The target is protein ninG from an uncultured Caudovirales phage, or possibly one domain of it: MTLKPLPKVLEQTQKVFNAYVRKRDEGETCISCGSNSANQAGHYFPVKGFSSLRYNEQNVNLQCASCNMYKYGNQAMYRIGLVRKIGEDAVKNLERQAVNDRVKKWTRPELYEIINRYKNGETK

The starting design is a 67-residue minibinder: SPEEVFDALMDLGGPEAQKKAVKVLSKELSEDKIIAYVKDYGRSQGQDSDEIKPMVKAVKEILKELQ

Structure prediction before any mutation:
Amino acid sequence: MTLKPLPKVLEQTQKVFNAYVRKRDEGETCISCGSNSANQAGHYFPVKGFSSLRYNEQNVNLQCASCNMYKYGNQAMYRIGLVRKIGEDAVKNLERQAVNDRVKKWTRPELYEIINRYKNGETK
Amino acid sequence: SPEEVFDALMDLGGPEAQKKAVKVLSKELSEDKIIAYVKDYGRSQGQDSDEIKPMVKAVKEILKELQ
């Protein structure tokens, strides 16, 4: 019996984490444009190039499908909304992490711990 | 490569950039390969399978318009 492929575990973990974010932020407006139709877990820093942040709660916030899909003014508009939500100091700290610790090689035990932490919408 | 141009156009943003990005792929890839790459792009942005569905739908509509 072989281990589940790491890419599949990453996808499973992302689905669980994103569902947690959508529930955490339920009822909030889109981080980027303020739309009341926000229903996706939008990432400030993408997974590609910033794998350390793919399960970071401050990096992932409720976003409407249009802003998430079209990326129009994505990082600038996202940042404005994020500063309103968590404050500029927290945004600057997240941005420093993106520069200084941007990649991480996730292991299966770490990913299953994240799944366990966030499944059923529980917070840590 | 057409994938690299796709990524750059998608990162530029907006629906016009998305149409151009899909058009670039359509010149060299079959629809099935375009859809597979769009899903991979969505995952690279942090989207899960539920969030990728609307993007795939939008790409299919763009491909219809190019015919």

The structures and binding outcomes described here all come from computation, not measurement.

At one side of the site, the target's Asn18, Lys15 and Arg22 present polar and positively charged side chains. The binder meets them with Asp48, in the loop after its third helix, and Glu51, in its fourth helix. At the other side, the target's Met69 and Tyr70 offer a more hydrophobic surface to the binder's Pro15, Gln18 and Met55. The end of the binder's third helix also forms backbone hydrogen bonds with the target loop bearing Val47 and Lys48. Each round modifies the best design so far and is compared with it.

Round one puts tryptophan in place of Gln47, a binder loop residue that only grazes the target's Asn18 and Asn68. As a result, predicted affinity falls. The tryptophan hydrogen-bonds to target Asn68 and packs against it and Met69, while binder Asp48 loses a hydrogen bond to target Asn18. The bulky ring may disturb the loop, offsetting its new contacts.

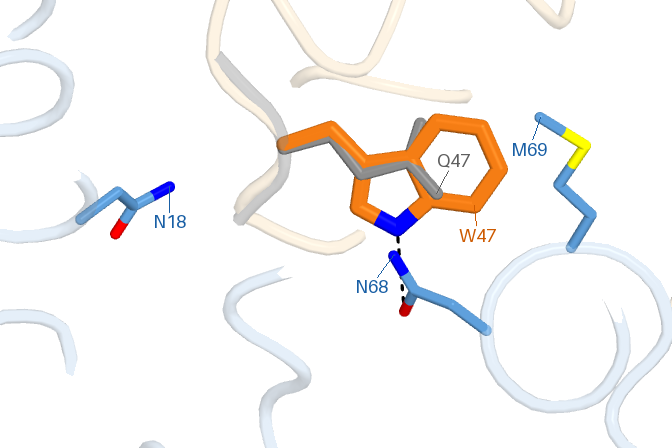
Tryptophan (orange) in place of the binder's Gln47 (gray), with the target's Asn18, Asn68 and Met69 in blue. Here and below, any dashes link polar atoms that lie close in one sampled model; a bond that most other predictions lack is treated as absent in the text.

Round two combines tyrosine in place of Gly13 with glutamate in place of Asp48. The loop glycine lies lightly against target residues 70 to 72, while the aspartate packs on target Lys15 and Asn18, hydrogen-bonds to the latter and forms a salt bridge with Arg22. Modelled binding strength shrinks sharply. The glutamate pairs with both Lys15 and Arg22, and the tyrosine reaches target Asn74, but binder Gly14 loses its backbone bond to target Tyr70, and binder Arg43 its salt bridge to target Glu11. Either substitution could be shifting the binder.

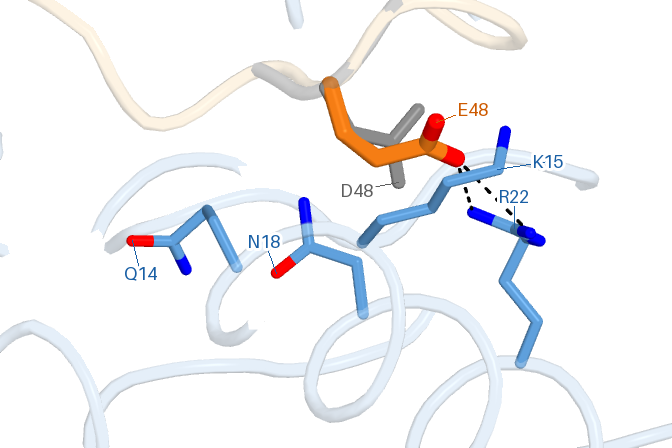
Glutamate in place of binder Asp48, with target Gln14, Lys15, Asn18 and Arg22.

Round three tries aspartate in place of Ser49, which brushes target Lys15 from the fourth helix. The variant is predicted to be on par with the best design so far. The aspartate finds no steady partner, suggesting that merely being near a lysine is not enough for an acid to help.

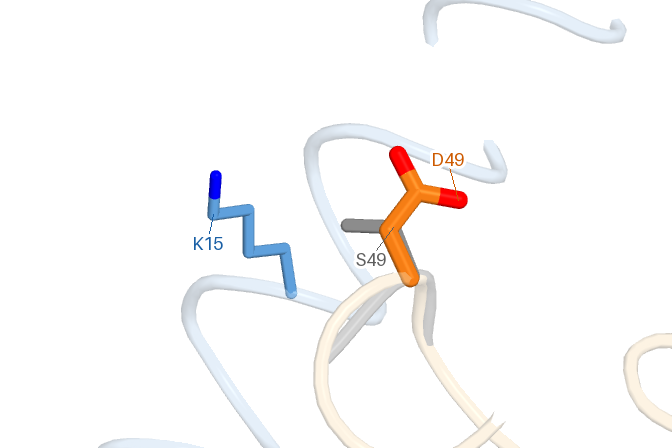
Aspartate in place of binder Ser49, with target Lys15.

Round four has methionine in place of Arg43 and aspartate in place of Glu51. The arginine, in the third helix, pairs with target Glu11. The glutamate forms a salt bridge with target Arg22, hydrogen-bonds to Asn18 and the Ala41 backbone, and packs on Gln40 and Ala41. Computed engagement of the target is comparable. Methionine still rests against Glu11, and aspartate keeps the bonds to Arg22 and Ala41, so the shorter acid seems able to do the main job.

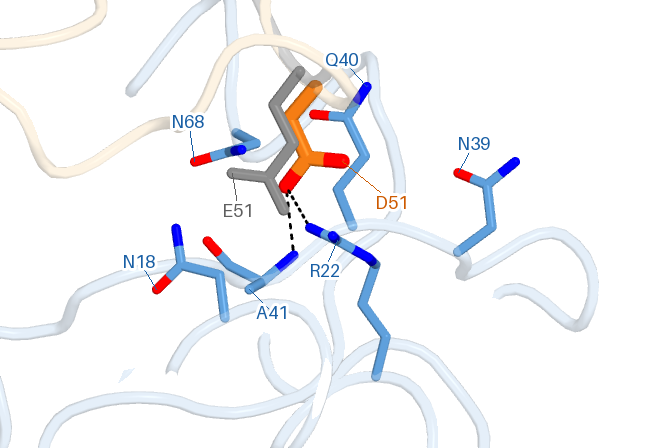
Aspartate in place of binder Glu51, with target residues including Asn18, Arg22, Gln40 and Ala41.

Round five places phenylalanine in place of Arg43, the partner of target Glu11. Per the model, this probably does not alter affinity. The ring only skims target Val47. The lost salt bridge apparently contributes little, as is common for charge pairs exposed to water.

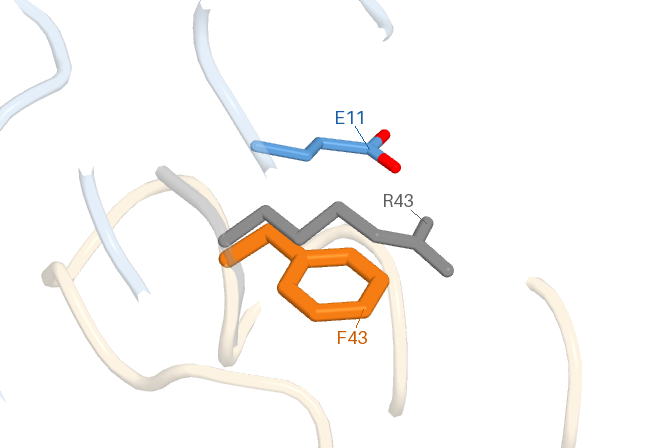
Phenylalanine in place of binder Arg43, with target Glu11.

Round six pairs leucine in place of Gly14, whose backbone bonds to target Tyr70, with glycine in place of Glu51, the partner of target Asn18, Arg22 and Ala41. Together they hurt predicted binding. Leucine makes no lasting contact, and glycine just brushes target Gln40. Both positions give up polar bonds, so the cost cannot be assigned to either alone.

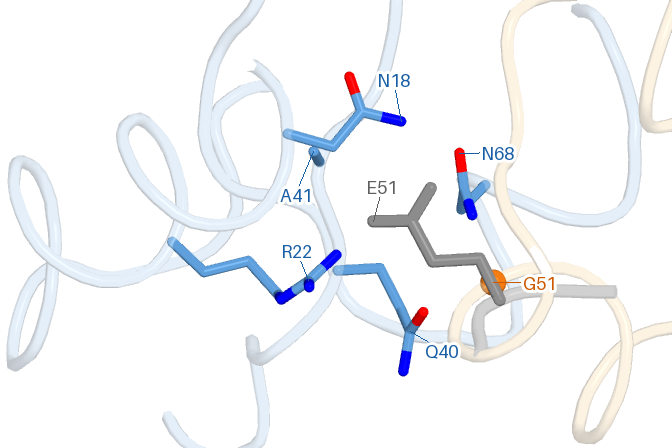
Glycine in place of binder Glu51, with target Asn18, Arg22, Gln40, Ala41 and Asn68.

Round seven introduces methionine in place of Gln18, which packs on target Tyr70 from the second helix. Affinity is predicted to rise, and this becomes the best design so far. Methionine covers target Met69 as well as Tyr70, and a nonpolar side chain probably suits that patch better than an amide. The gain comes even though binder Asp48 loses its hydrogen bond to target Asn18.

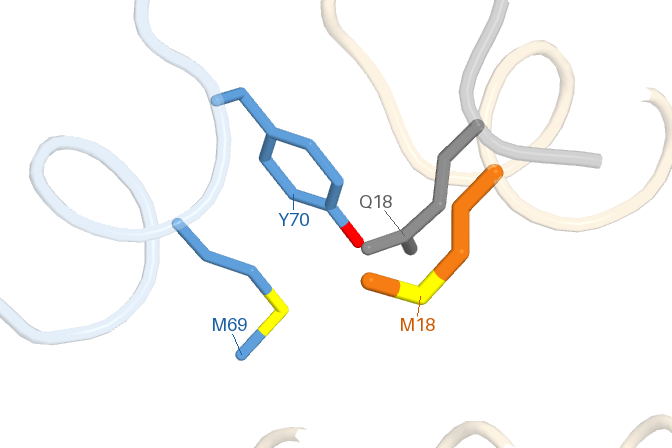
Methionine in place of binder Gln18, with target Met69 and Tyr70.

Round eight, now with Met18 present, tries lysine in place of Glu51, the acid paired with target Arg22. Computed binding weakens greatly, and the binder can no longer be placed with confidence. Repulsion between lysine and Arg22 is a likely cause, though the uncertain structure cannot confirm it.

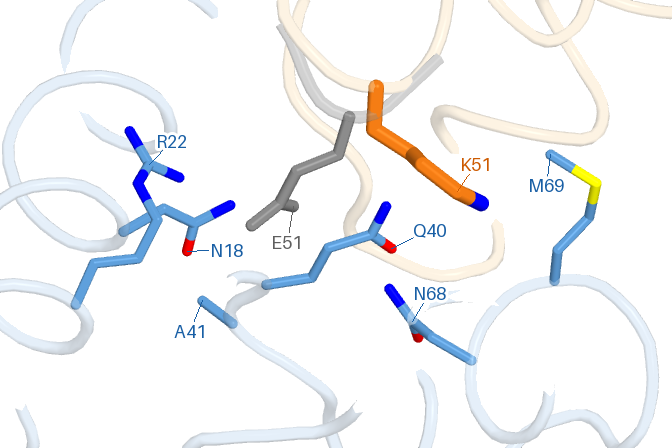
Lysine in place of binder Glu51, with target residues including Asn18, Arg22, Gln40 and Ala41.

Round nine puts proline in place of Asp48, which lies against target Lys15 and Asn18 and pairs with Arg22. The variant is likely to bind far more loosely, and its position on the target is uncertain. Proline removes the charge and restricts the backbone, and either could unsettle this loop.

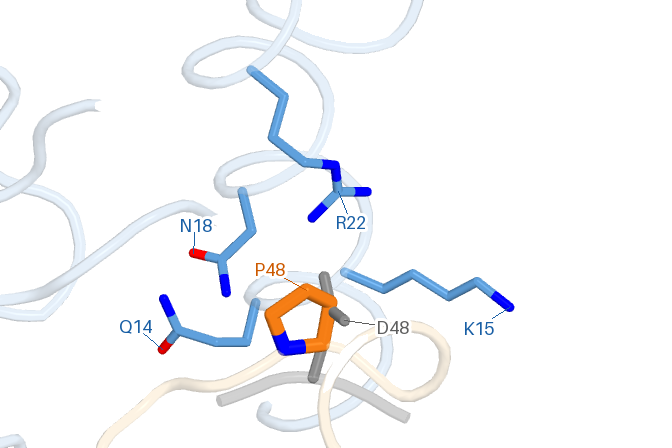
Proline in place of binder Asp48, laid onto the earlier design's pose, with target Gln14, Lys15, Asn18 and Arg22.

Round ten combines glutamine in place of Gly46 with aspartate in place of Glu51. The loop glycine bonds through its backbone to target Asn18 and His43, and the glutamate to target Asn18, Arg22 and Ala41. Predicted engagement is greatly reduced, with no reliable binding arrangement. Since Asp51 is tolerated in round four, suspicion falls on position 46, where a side chain may not fit.

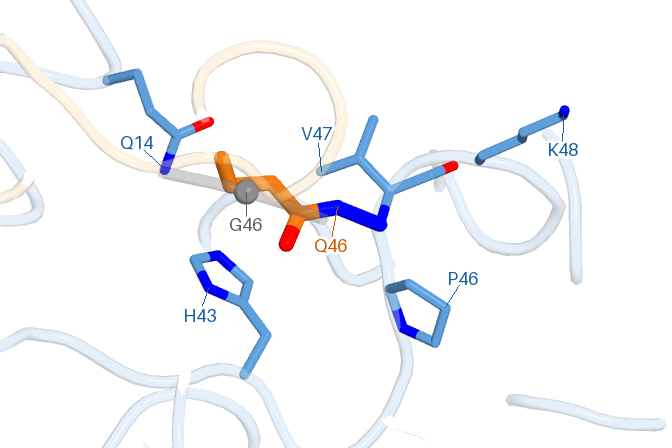
Glutamine in place of binder Gly46, with target Gln14, His43, Pro46, Val47 and Lys48.

Round eleven tries asparagine in place of Asp48, the neighbor of target Lys15, Asn18 and Arg22. The model indicates a steep drop in affinity. Asparagine keeps only the packing on Lys15. Because it is nearly the same shape as aspartate, the missing negative charge is the likely cause, although round two cautions that charge alone may not suffice.

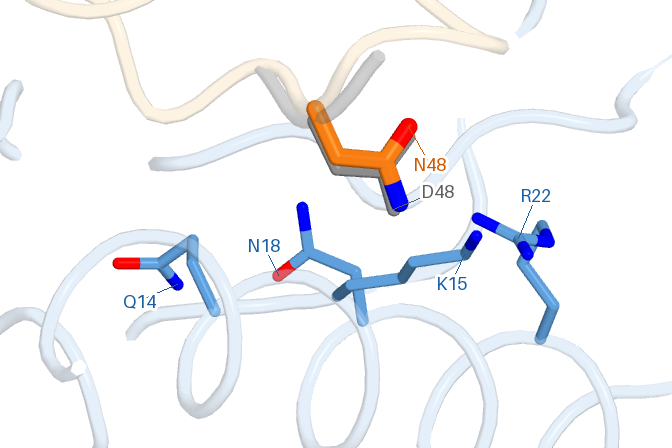
Asparagine in place of binder Asp48, with target Gln14, Lys15, Asn18 and Arg22.

Round twelve has lysine in place of Gln45, which rests on target Lys71 from the third helix, and aspartate in place of Glu51, the partner of target Arg22. The pair neither helps nor hurts predicted binding. Lysine still packs on Lys71, and binder Gln47 picks up target Asn68. Aspartate again holds Arg22 and the Ala41 backbone, which probably explains its tolerance.

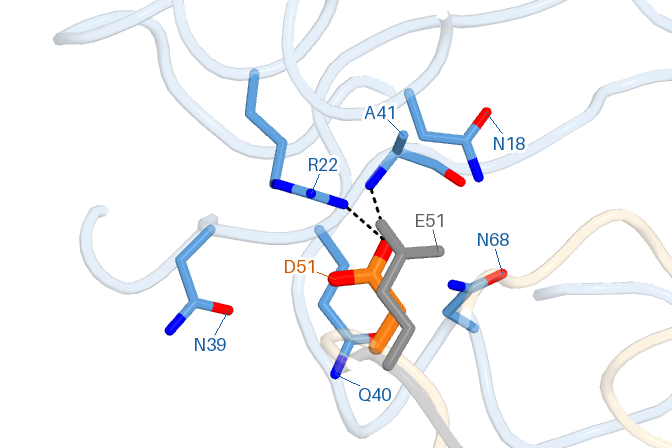
Aspartate in place of binder Glu51, with target residues including Arg22, Asn39, Gln40 and Ala41.

Round thirteen puts leucine in place of Glu51, which bonds to target Asn18, Arg22 and Ala41. As a result, much predicted affinity is lost. Leucine packs on target Gln40, Asn68 and Met69 but cannot make those polar bonds, and the binder's backbone bonds to target Val47 and His43 disappear. The milder loss in round six, which has glycine here, suggests that nonpolar bulk adds to the cost of removing the acid.

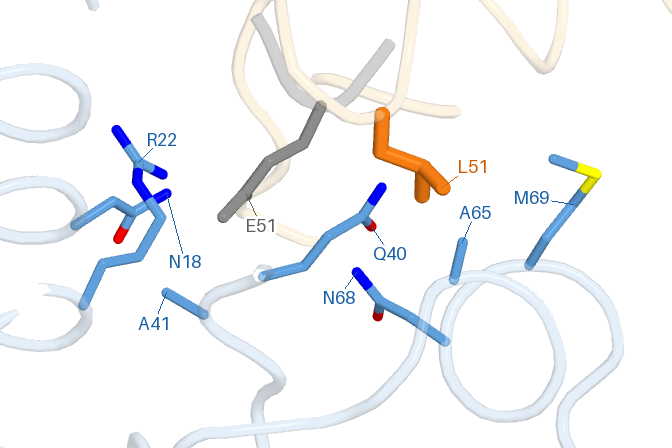
Leucine in place of binder Glu51, with target residues including Arg22, Gln40, Asn68 and Met69.

Round fourteen brings phenylalanine in place of Met18, which covers target Met69 and Tyr70, and lysine in place of Ala58, a fourth-helix residue without steady target contact. Modelled binding strength grows, and both substitutions are carried forward. Phenylalanine covers the same two residues, while lysine packs on Met69, presumably through its hydrocarbon stem. Binder Ser49 and Asp50 also engage target Lys15 and Arg22, respectively. Fuller burial of the hydrophobic patch is a plausible reason, but neither substitution can be credited alone.

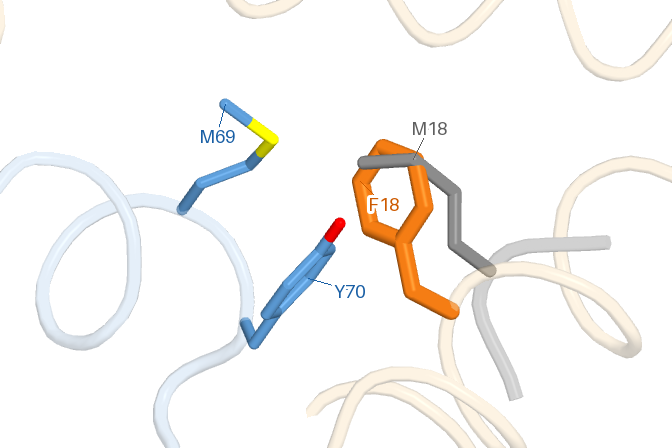
Phenylalanine in place of binder Met18, with target Met69 and Tyr70.

Round fifteen alters the third helix with alanine in place of Tyr41 and tyrosine in place of Ser44. Tyr41 grazes target Lys71, and Ser44 makes the backbone bonds to target Val47 and Lys48. The variant is expected to bind much more weakly than the best design so far. The backbone bonds survive, but Ala41 has no steady target contact, and the contacts just gained at binder positions 49, 50 and 58 vanish. Moving a large ring along the helix may disturb the binder's own packing, though the contacts do not settle this.

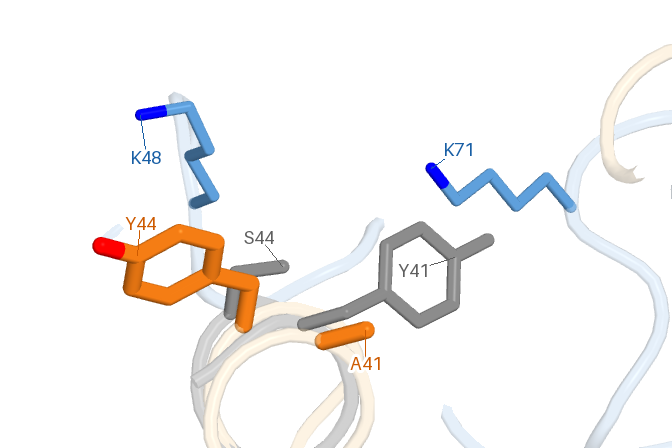
Alanine in place of binder Tyr41 and tyrosine in place of Ser44, with target Lys48 and Lys71.

Round sixteen pairs glutamine in place of Leu12, a first-helix residue with no steady target contact, with valine in place of Pro54, which lightly touches target Gln40 and Met69. Computed engagement improves, and both are kept. Glutamine still has no steady contact, valine adds only a light touch on target Ala65, and binder Ser49 and Asp50 lose their bonds to the target. These contacts do not explain the gain. Removing a proline may steady the fourth helix.

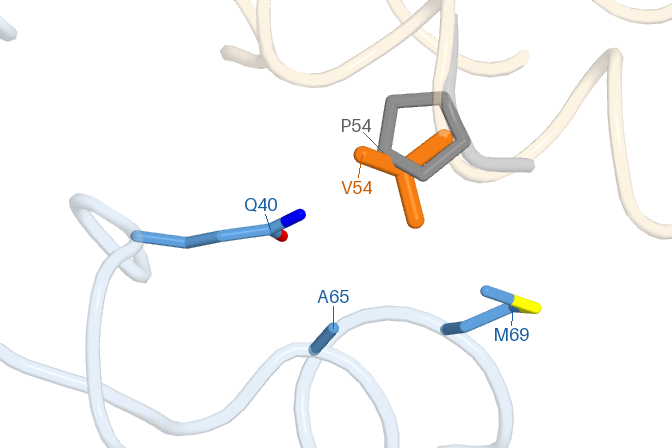
Valine in place of binder Pro54, with target Gln40, Ala65 and Met69.

Round seventeen tries histidine in place of Arg43, which pairs with target Glu11, and leucine in place of Gly46, whose backbone bonds to target Asn18 and His43. Per the model, affinity probably falls a long way. Histidine packs on Glu11. Leucine presses against target Gln14, His43, Pro46, Val47 and Arg54, but the backbone bond to His43 is gone. Given the earlier tolerance at position 43, crowding at position 46 is the likelier cause.

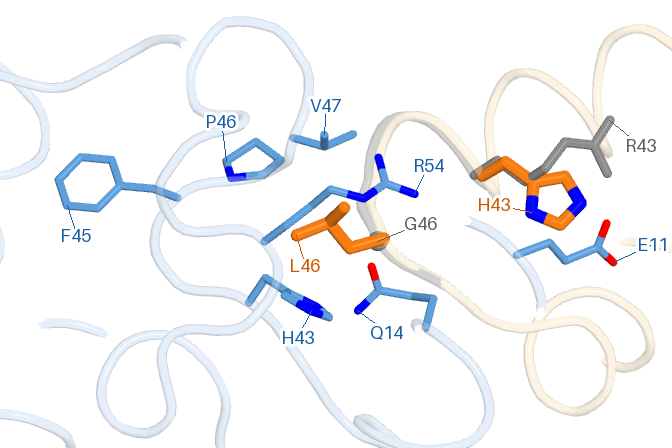
Histidine in place of binder Arg43 and leucine in place of Gly46, with target residues including Glu11, Gln14, His43 and Val47.

Round eighteen has alanine in place of Gly13, which skims target Tyr70 and Lys71, and lysine in place of Gly14, which bonds to the Tyr70 backbone. The pair hurts predicted binding. Alanine packs on target Tyr72, but the backbone bond is lost, as is binder Pro15's packing on both tyrosines. The turn may need glycine's flexibility to seat that proline.

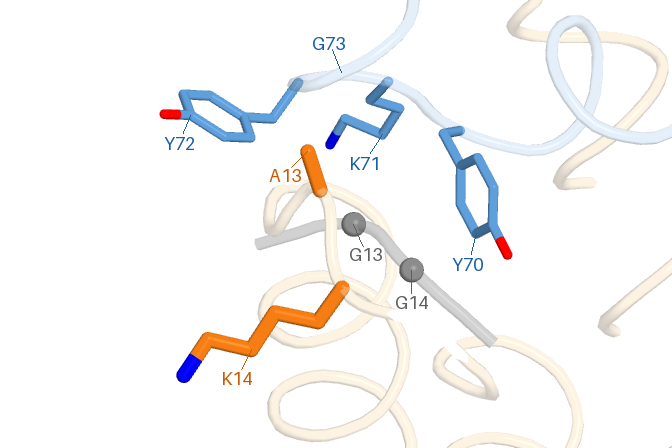
Alanine in place of binder Gly13 and lysine in place of Gly14, with target Tyr70, Lys71, Tyr72 and Gly73.

The best design overall is the one from round sixteen, carrying Gln12, Phe18, Val54 and Lys58. It is predicted to bind far better than the starting design, with a confidently modelled interface.

Its sequence is: SPEEVFDALMDQGGPEAFKKAVKVLSKELSEDKIIAYVKDYGRSQGQDSDEIKVMVKKVKEILKELQ

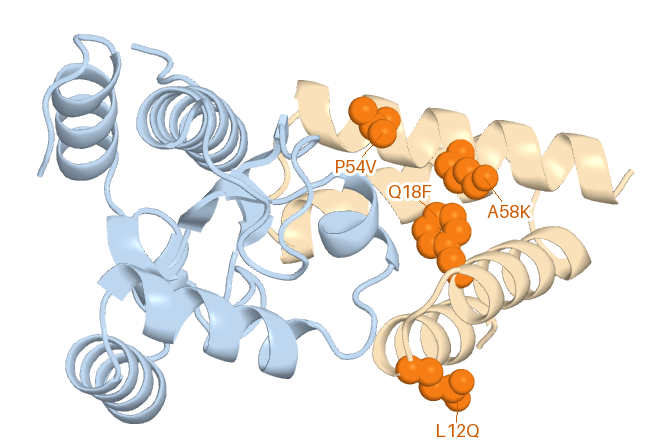
The final complex, with the target pale blue, the binder pale orange and the side chains that differ from the start as orange spheres.

For this target, the predictions favor two binder acids facing its Arg22: aspartate at position 48, and glutamate or aspartate at 51. They also favor nonpolar cover over the target's Met69 and Tyr70, supplied by methionine or phenylalanine at binder position 18 alongside Pro15, Met55 and the stem of Lys58. Valine at 54 and glutamine at 12 are favored as a pair.

The predictions also support keeping the binder's glycines at 13, 14 and 46, and Tyr41 with Ser44, although these are only ever changed in combinations. Binder positions 43, 45 and 49 appear more forgiving. The changes to avoid are neutralizing or reversing either key acid and adding bulk to the loop at 46 and 47, where extra contacts come with weaker predicted binding.